User: How does this starting design, a 92-residue minibinder, sit on its target, an ANTAR domain-containing protein from Mycobacteriales?

Starting design: SEEVEKTIELLKEQIDNILRDPEKAVLKAKIEILKFFALGPSRKDQRYVFRAMLKQFVKVLKERNMTDEELSIFLASLLNILIFFVDEMQAQ

Target: MDDTSDSRVDDSIPTEVLNGTDTEQAAEIVVDAAIRKTISPAALGRMLVEAGRSIEDENDLLTLLQRVAGIAHEAIDGADYTGITIDLGGLTYTAVHTDERTLRIDSEQYEVGDGPCLHAARTRTIVLLDSEKAMARWPSFVARAREEGVNSFLAAPLFTADQTLGSFNLYGRSFHAFDSLDAEILDLLTTAVSRAIGDFARFKSAQDTAESIQRVLQTRAPIEQAKGVLMAMRGIDADEAFDVLRIQSQQTNVPVRVLAVDFLDKVTGDGNGNGEKN

The predicted pose of the binder on its target:
């Protein structure tokens, strides 16, 4: 029974815990031991390494952005929808969204070249608005948001030390959906994401270049990953691999991105193609 | 709600311990999260605990002067724990 406290797996139950009142204490010890054995030190170590280095290719970055958008959606009651705007290297687009109606709201900003998401990104300030206050500043944005049922907005900037990247956006159907604590929570999440993006850029050896980051975020990563797998599996080049996806898309009337996601899910068996691993 | 407040206290303790021993703190936080969800908490209580964790992360980030390496470890641990919590919320 004597373990020098160095090794971390201890399956034994102390004998002295097993008398009368000790039956309840023994049950607690068995439950605690089972919980500890459910989460092995090796699995924990891998999770910490993956979290600290989770962005090693294009699919991992998009997956991280999608997971963090989901965290914000769950953490902030007033956030009915979430999204991430990229404004980098002269290109502006929505990289992540939880609901397609926000794409229509976002498109209004991008066409006008102005709006609360773009303002947050470009000024590196948090923008907290309901539709009444926003009307004077961004009347076309507010009109479009109202058409989609959105009456509150919170955006936080995404940036590295040297580079503006975009904004993290929350959309509320209720008026006054967000408060200052919500803004602090979003700031925390954007800090974590911005750090991960900066680490990814550094890992790619093309430190913080707008083109490297845009290539990853602008490409539909599932399509590029599916092409790479097809190239390896069938011994074909990238154009031929894309033609496989394109022809199948044409024959089935399914978008190429959706086919790429489905293909990756089948090949990996772990949900990799949808940007979520469960 | 005594169970909810005890969960929050235990989670805050582990968040405070991240920089001392990140592997152990993350493991213990995940164990407390599993125990919490085993109680069948309401959606309201789930969000209350989740926001309490977020507040503690903000507090530690503001109060401690972290080296660049410590900040990387802290933020990675943060994402690991938060993703785990959201996964449990979605698995209900």
């Amino acid at each position: 029974m004597d373990d020098t406290s160095d090794s971390r797996v201890d399956d034994s139950i102390p004998t002295e815990v097993l008398n009368g009142t000790d039956t309840e204490q023994a049950a607690e010890i068995v439950v605690d031991a089972a919980i500890r054995k459910t989460i092995s030190p090796a699995a924990l170590g891998r999770m910490l390494v993956e979290a600290g280095r989770s962005i090693e290719d294009e699919n991992d970055l998009l997956t991280l952005l999608q997971r963090v958008a989901g965290i914000a959606h769950e953490a902030i009651d007033g956030a009915d929808y979430t999204g991430i705007t990229i404004d980098l290297g002269g290109l502006t687009y929505t990289a992540v969204h939880t609901d397609e109606r926000t794409l229509r709201i976002d498109s209004e900003q991008y066409e006008v070249g102005d709006g609360p998401c773009l303002h947050a990104a470009r000024t590196r300030t948090i923008v907290l608005l309901d539709s009444e206050k926003a009307m004077a500043r961004w009347p076309s944005f507010v009109a479009r948001a109202r058409e989609e049922g959105v009456n509150s907005f919170l955006a936080a900037p995404l940036f590295t030390a040297d580079q503006t990247l975009g904004s993290f956006n929350l959309y509320g159907r209720s008026f006054h959906a967000f408060d200052s604590l919500d803004a602090e929570i979003l700031d925390l999440l954007t800090t974590a994401v911005s750090r991960a993006i900066g680490d990814f850029a550094r890992f790619k050896s093309a430190q913080d270049t707008a083109e490297s980051i845009q290539r990853v975020l602008q490409t539909r990563a599932p399509i590029e990953q599916a092409k790479g797998v097809l190239m390896a599996m069938r011994g074909i080049d990238a154009d031929e691999a894309f033609d496989v996806l394109r022809i199948q898309s044409q024959q089935t009337n399914v978008p190429v991105r959706v086919l790429a996601v489905d293909f990756l899910d089948k090949v990996t068996g772990d949900g990799n193609g949808n940007g979520e691993k469960n | 709600s005594e169970e909810v407040e005890k969960t929050i206290e235990l989670l805050k303790e582990q968040i405070d311990n991240i920089l001392r021993d990140p592997e152990k703190a993350v493991l213990k936080a995940k164990i407390e999260i599993l125990k919490f969800f085993a109680l069948g908490p309401s959606r309201k209580d789930q969000r209350y605990v989740f926001r309490a964790m977020l507040k503690q992360f903000v507090k530690v980030l503001k109060e401690r002067n972290m080296t660049d390496e410590e900040l990387s470890i802290f933020l990675a641990s943060l994402l690991n724990i938060l993703i785990f919590f959201v996964d449990e919320m979605q698995a209900q």

Expert: It lies against the target with helices 3 and 4. The binder's F50, L54, V58, L75, L78, L79, L82 and V86 cover a largely nonpolar surface that includes target I71, A75, I185, L188 and A192. Salt bridges surround it: binder R43, R47, R51 and K62 meet acidic target residues, while binder D68 and D87 meet arginines. All structures and outcomes here are computed predictions, not laboratory measurements.

User: What does L78P/D87T do to the binder?

Expert: Predicted affinity decreases sharply. Binder L78 originally rests on target L188, and D87 pairs with target R67, but this candidate has no reliable placement. Proline probably disrupts helix 4, and threonine cannot form the salt bridge, though the two effects cannot be separated.

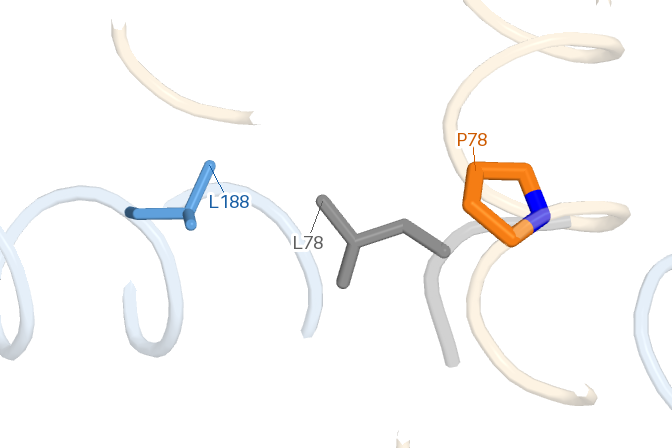
L78P near target L188, overlaid on the earlier pose, with the old side chain gray, the new one orange and target residues blue. In every panel, a dashed line is a polar contact in that particular model; some don't hold up in repeat predictions, and the text doesn't count them.

User: How does L61V fare?

Expert: It is superior by the score and becomes the best design so far. Either side chain only grazes target L188 from helix 3. The binder shifts and its V58 gains contact with target I185, so the benefit may be indirect.

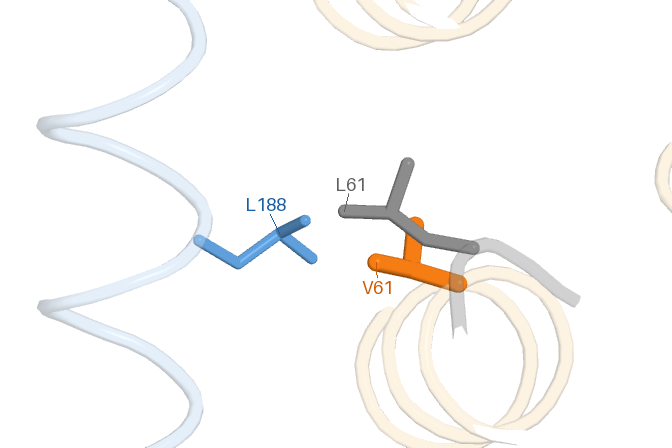
L61V beside target L188.

User: What about adding F50Y/R51L?

Expert: That candidate is far inferior by the score. In helix 3, F50 lies against target I71, E74 and A75, while R51 bonds to the target's A75 backbone and pairs with its D182. With the edits, no dependable pose emerges. Leucine cannot make those polar links, and tyrosine's hydroxyl may be awkward to bury; either could be responsible.

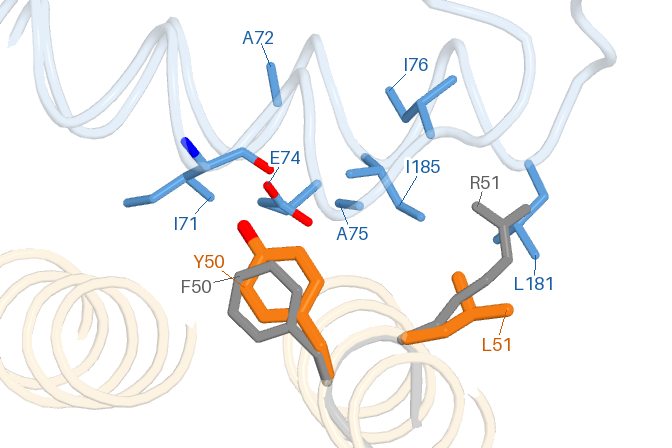
F50Y/R51L overlaid on the earlier pose, with target residues including I71, E74, A75 and I185.

User: And L82R?

Expert: There is a large decrease in predicted affinity. Binder L82, in helix 4, touches target I71, whereas the arginine version cannot be placed with confidence. A charge is probably hard to accommodate against this nonpolar patch.

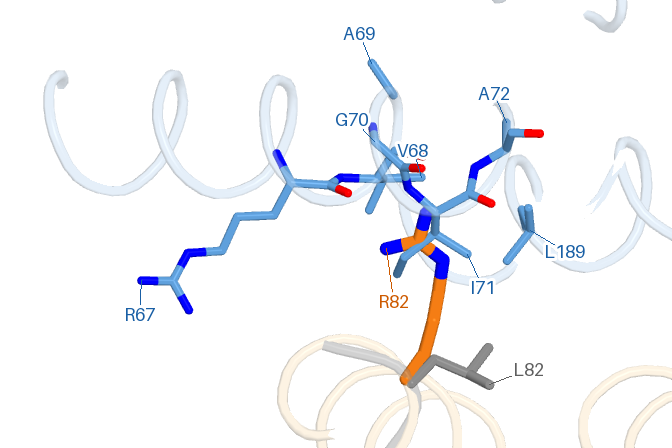
L82R overlaid on the earlier pose, near target V68, I71 and L189.

User: What happens with R43N?

Expert: Predicted affinity decreases. Binder R43, in helix 3, forms a salt bridge with target E74. The shorter, neutral asparagine holds no lasting contact and the binder moves, suggesting that this charge pair is useful.

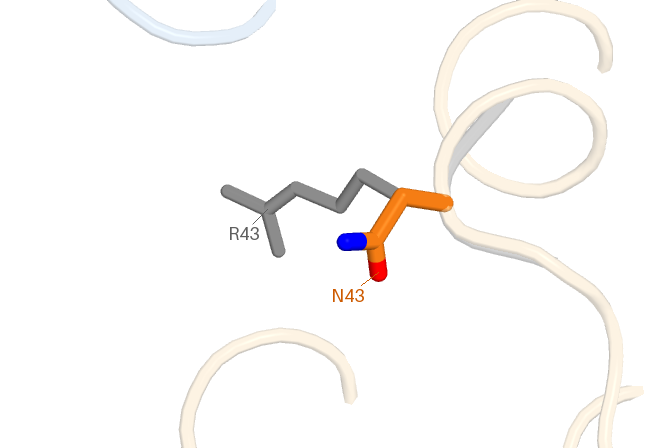
R43N, with the old binder superimposed on the new pose.

User: How does L75K compare?

Expert: By the score, it is far inferior to the best design so far. Binder L75 nestles against target T191, A192 and R195, and with lysine the binding position becomes uncertain. The likely cost is losing a branched nonpolar side chain while bringing a positive charge near the target's arginine.

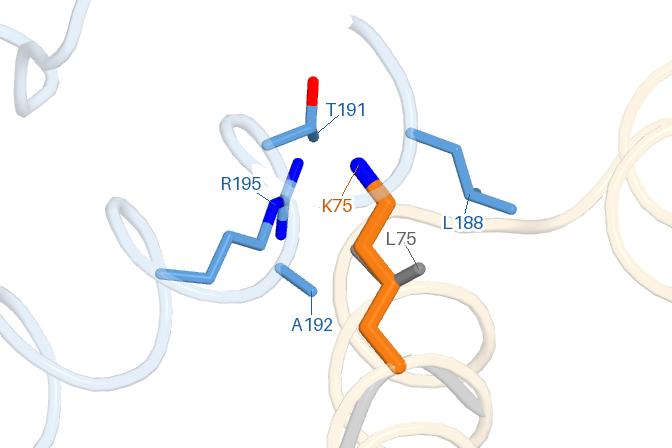
L75K overlaid on the earlier pose, beside target L188, T191, A192 and R195.

User: What does L54Y give?

Expert: A steep decrease in predicted affinity. From helix 3, L54 fits against target A75 and I185. The candidate has no trustworthy pose, so crowding is only an inference, but tyrosine's larger ring and polar tip may not suit that space.

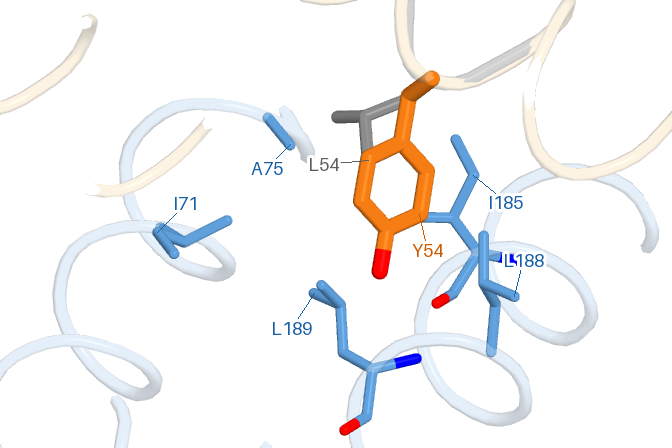
L54Y overlaid on the earlier pose, among target I71, A75, I185, L188 and L189.

User: And L79A?

Expert: Predicted affinity decreases greatly. Binder L79 reaches from helix 4 to target A192, and the alanine version finds no convincing placement. Because the target residue is so small, the binder probably needs a longer side chain to fill the gap.

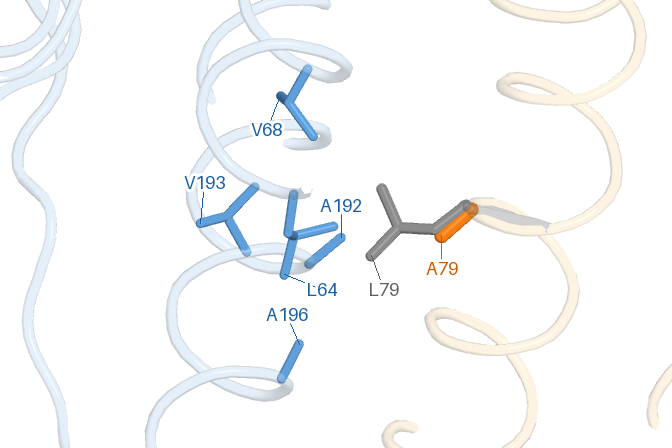
L79A overlaid on the earlier pose, near target A192, V193 and A196.

User: What comes of S72E/L75E?

Expert: This candidate is much inferior by the score, so only L61V is carried forward. Binder S72 hydrogen-bonds to target R195; E72 merely leans on it and sits near the like charge of target D199. Binder E75 keeps leucine's neighbours and adds a salt bridge to target R195, but the pose shifts and binder V58 leaves target L188. Repulsion, charge burial or both may outweigh the new bridge.

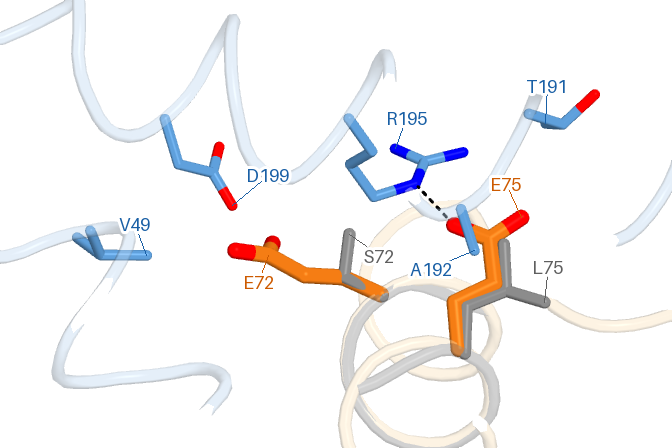
S72E/L75E near target T191, A192, R195 and D199, with the old binder superimposed on the new pose.

User: How about V86Y?

Expert: Predicted affinity increases, and the edit joins L61V in the best design so far. Valine at this helix 4 site touches only target I71, while tyrosine spreads across target R67, G70, I71 and E74. As the pose adjusts, binder L54 and A76 gain target L189 and L48 respectively, and binder L82 loses target I71. The ring's broader coverage plausibly explains the gain.

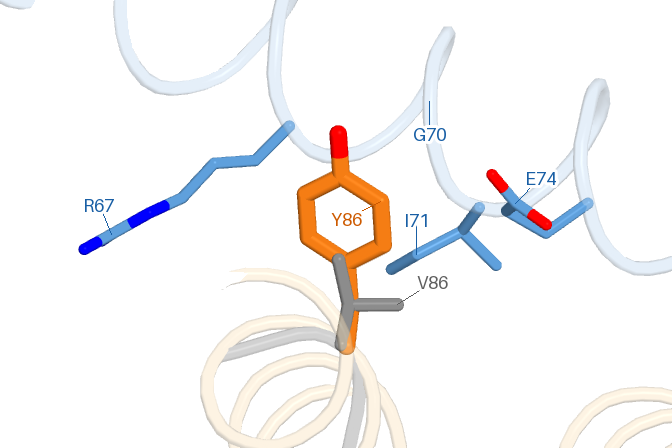
V86Y against target R67, G70, I71 and E74, with the old binder superimposed on the new pose.

User: What does Y86G do at that same position?

Expert: It is inferior by the score, so tyrosine stays. Glycine keeps none of the ring's contacts, and binder R43 loses its bridge to target E74. The shifted binder gains polar links from its E23, K30 and S72 to target R46, E50 and D199 respectively, but these apparently do not compensate.

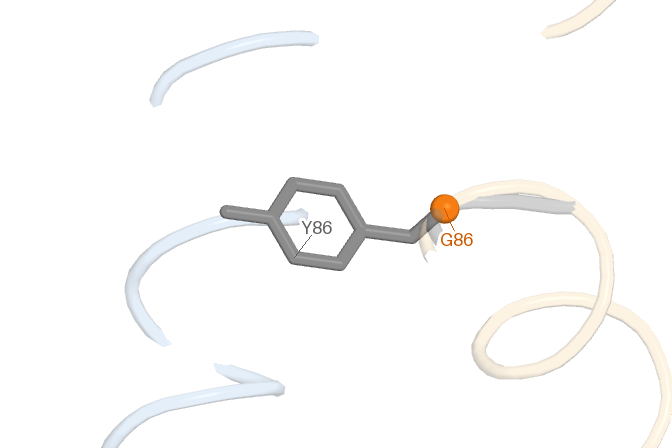
Y86G, with the old binder superimposed on the new pose.

User: And V58K?

Expert: Predicted affinity decreases by a wide margin. In helix 3, V58 sits against target E184, I185 and L188. Lysine forms a salt bridge with target E184 and touches target L181, but gives up the other two residues, while binder K55 loses target L181. The charge pair seems a poor substitute for compact nonpolar packing.

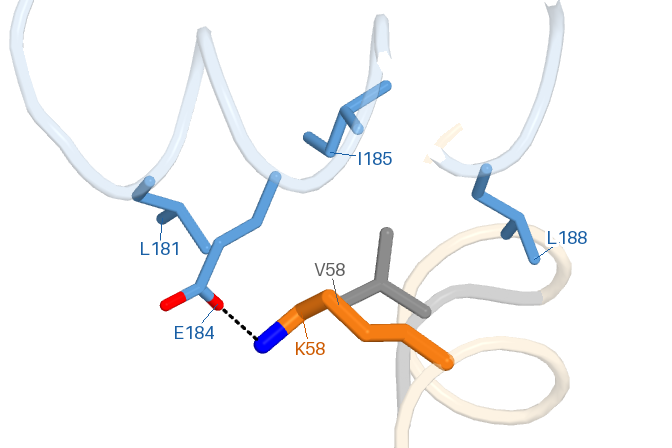
V58K among target L181, E184, I185 and L188.

User: What is the effect of E23Q?

Expert: Predicted affinity is about unchanged, and the edit is not kept. In the best design so far, E23 of helix 2 touches target I39 and bonds to the backbone of target S40. Glutamine holds neither, and binder A76 loses target L48. New contacts may offset this: binder K30 and L34 settle on target M47, and L34 also meets target I39.

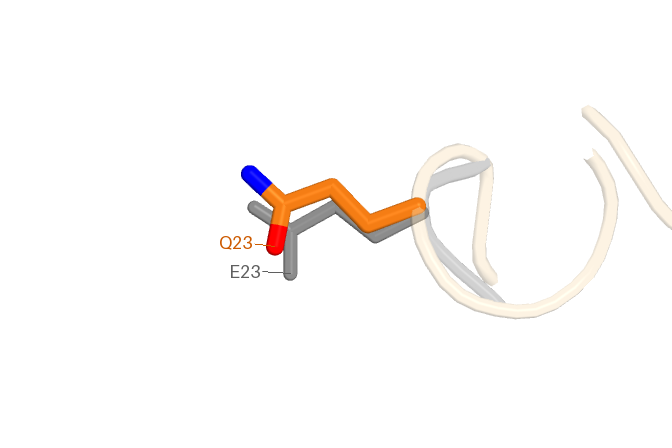
E23Q, with the old binder superimposed on the new pose.

User: What about the charge reversal K30E?

Expert: The candidate is roughly level by the score, so lysine remains. Neither residue at this helix 2 position engages the target steadily, which may be why its charge matters little despite a shift in pose.

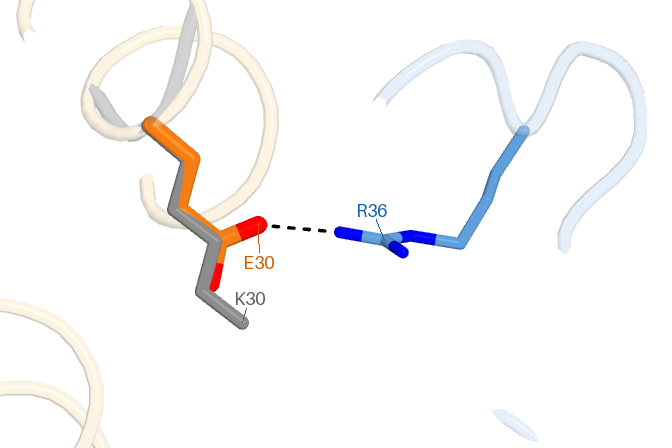
K30E near target R36, with the old binder superimposed on the new pose.

User: How does I31Y do?

Expert: It is superior by the score and is carried forward with L61V and V86Y. Isoleucine at this helix 2 site has no consistent partner, whereas tyrosine reaches target I13 in a shifted pose. The longer aromatic side chain appears to add packing outside the main interface.

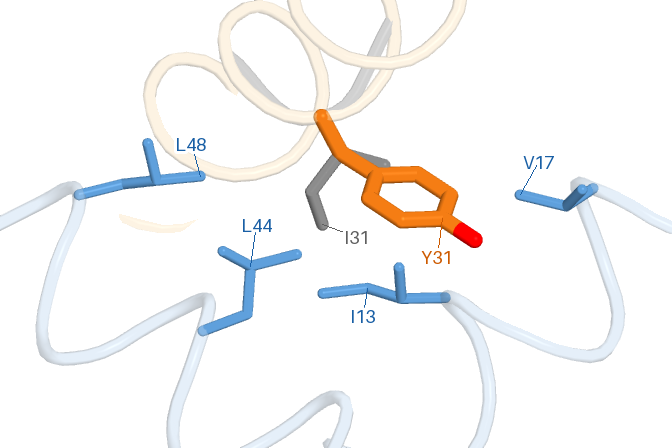
I31Y near target I13, V17, L44 and L48, with the old binder superimposed on the new pose.

User: And F50L/E88V?

Expert: Predicted affinity increases, so both edits enter the best design so far. Binder L50 touches target I71, E74 and A75, just as phenylalanine does, and position 88 in helix 4 has no stable contact before or after. The binder resettles, bringing its L79 onto target V193. Leucine may allow a closer fit, but neither edit can be credited alone.

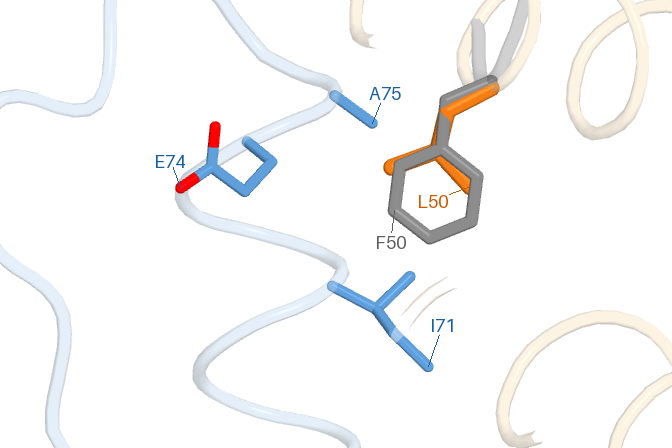
F50L beside target I71, E74 and A75, with the old binder superimposed on the new pose.

User: What happens with L50W?

Expert: It is far inferior by the score, and leucine is retained. Tryptophan meets the same three target residues, but the pose changes: binder R51 loses target I185, and binder L54 trades target L189 for A75. The bulky ring probably pushes helix 3 out of its better seating.

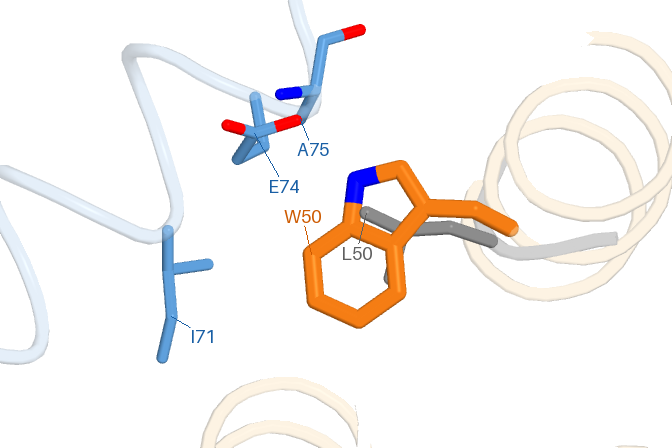
L50W beside target I71, E74 and A75, with the old binder superimposed on the new pose.

User: Which design is best overall?

Expert: The one carrying I31Y/F50L/L61V/V86Y/E88V. It is far superior to the start by the score, and its interface is predicted with confidence.

Its sequence: SEEVEKTIELLKEQIDNILRDPEKAVLKAKYEILKFFALGPSRKDQRYVLRAMLKQFVKVVKERNMTDEELSIFLASLLNILIFFYDVMQAQ

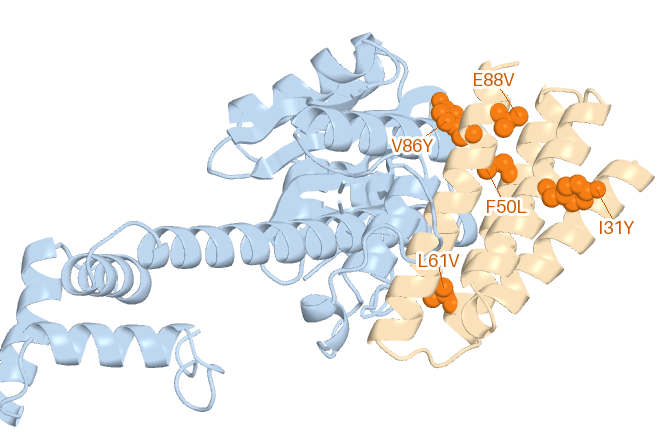
The whole final complex, with the target pale blue, the binder pale orange and the side chains that differ from the start as orange spheres.

User: What does this target want from a binder?

Expert: The predictions favor a nonpolar core of moderately sized side chains. On binder helix 3, L50 covers target I71 and A75, while L54 and V58 cover target I185, L188 and L189. On helix 4, L75, L78 and L79 lie along the target helix from L188 to R195. Tyrosine is favored at binder position 86, across target R67 to E74, and at 31, beside target I13. Valine is preferred to leucine at binder position 61.

Around the core, the modelled interface pairs opposite charges: binder R43 and R47 with target E74, R47 also with target D77, R51 with target D182, K62 with target E184, D68 with target R195, and D87 with target R67. Of these binder residues, only R43 is edited alone.

The predictions disfavor charges at binder positions 58, 75 and 82, even where a salt bridge can form, along with tryptophan at 50, tyrosine at 54, and very small residues at 79 or 86. Proline within helix 4 and an acid near target D199 also look risky, although each appears only alongside another edit.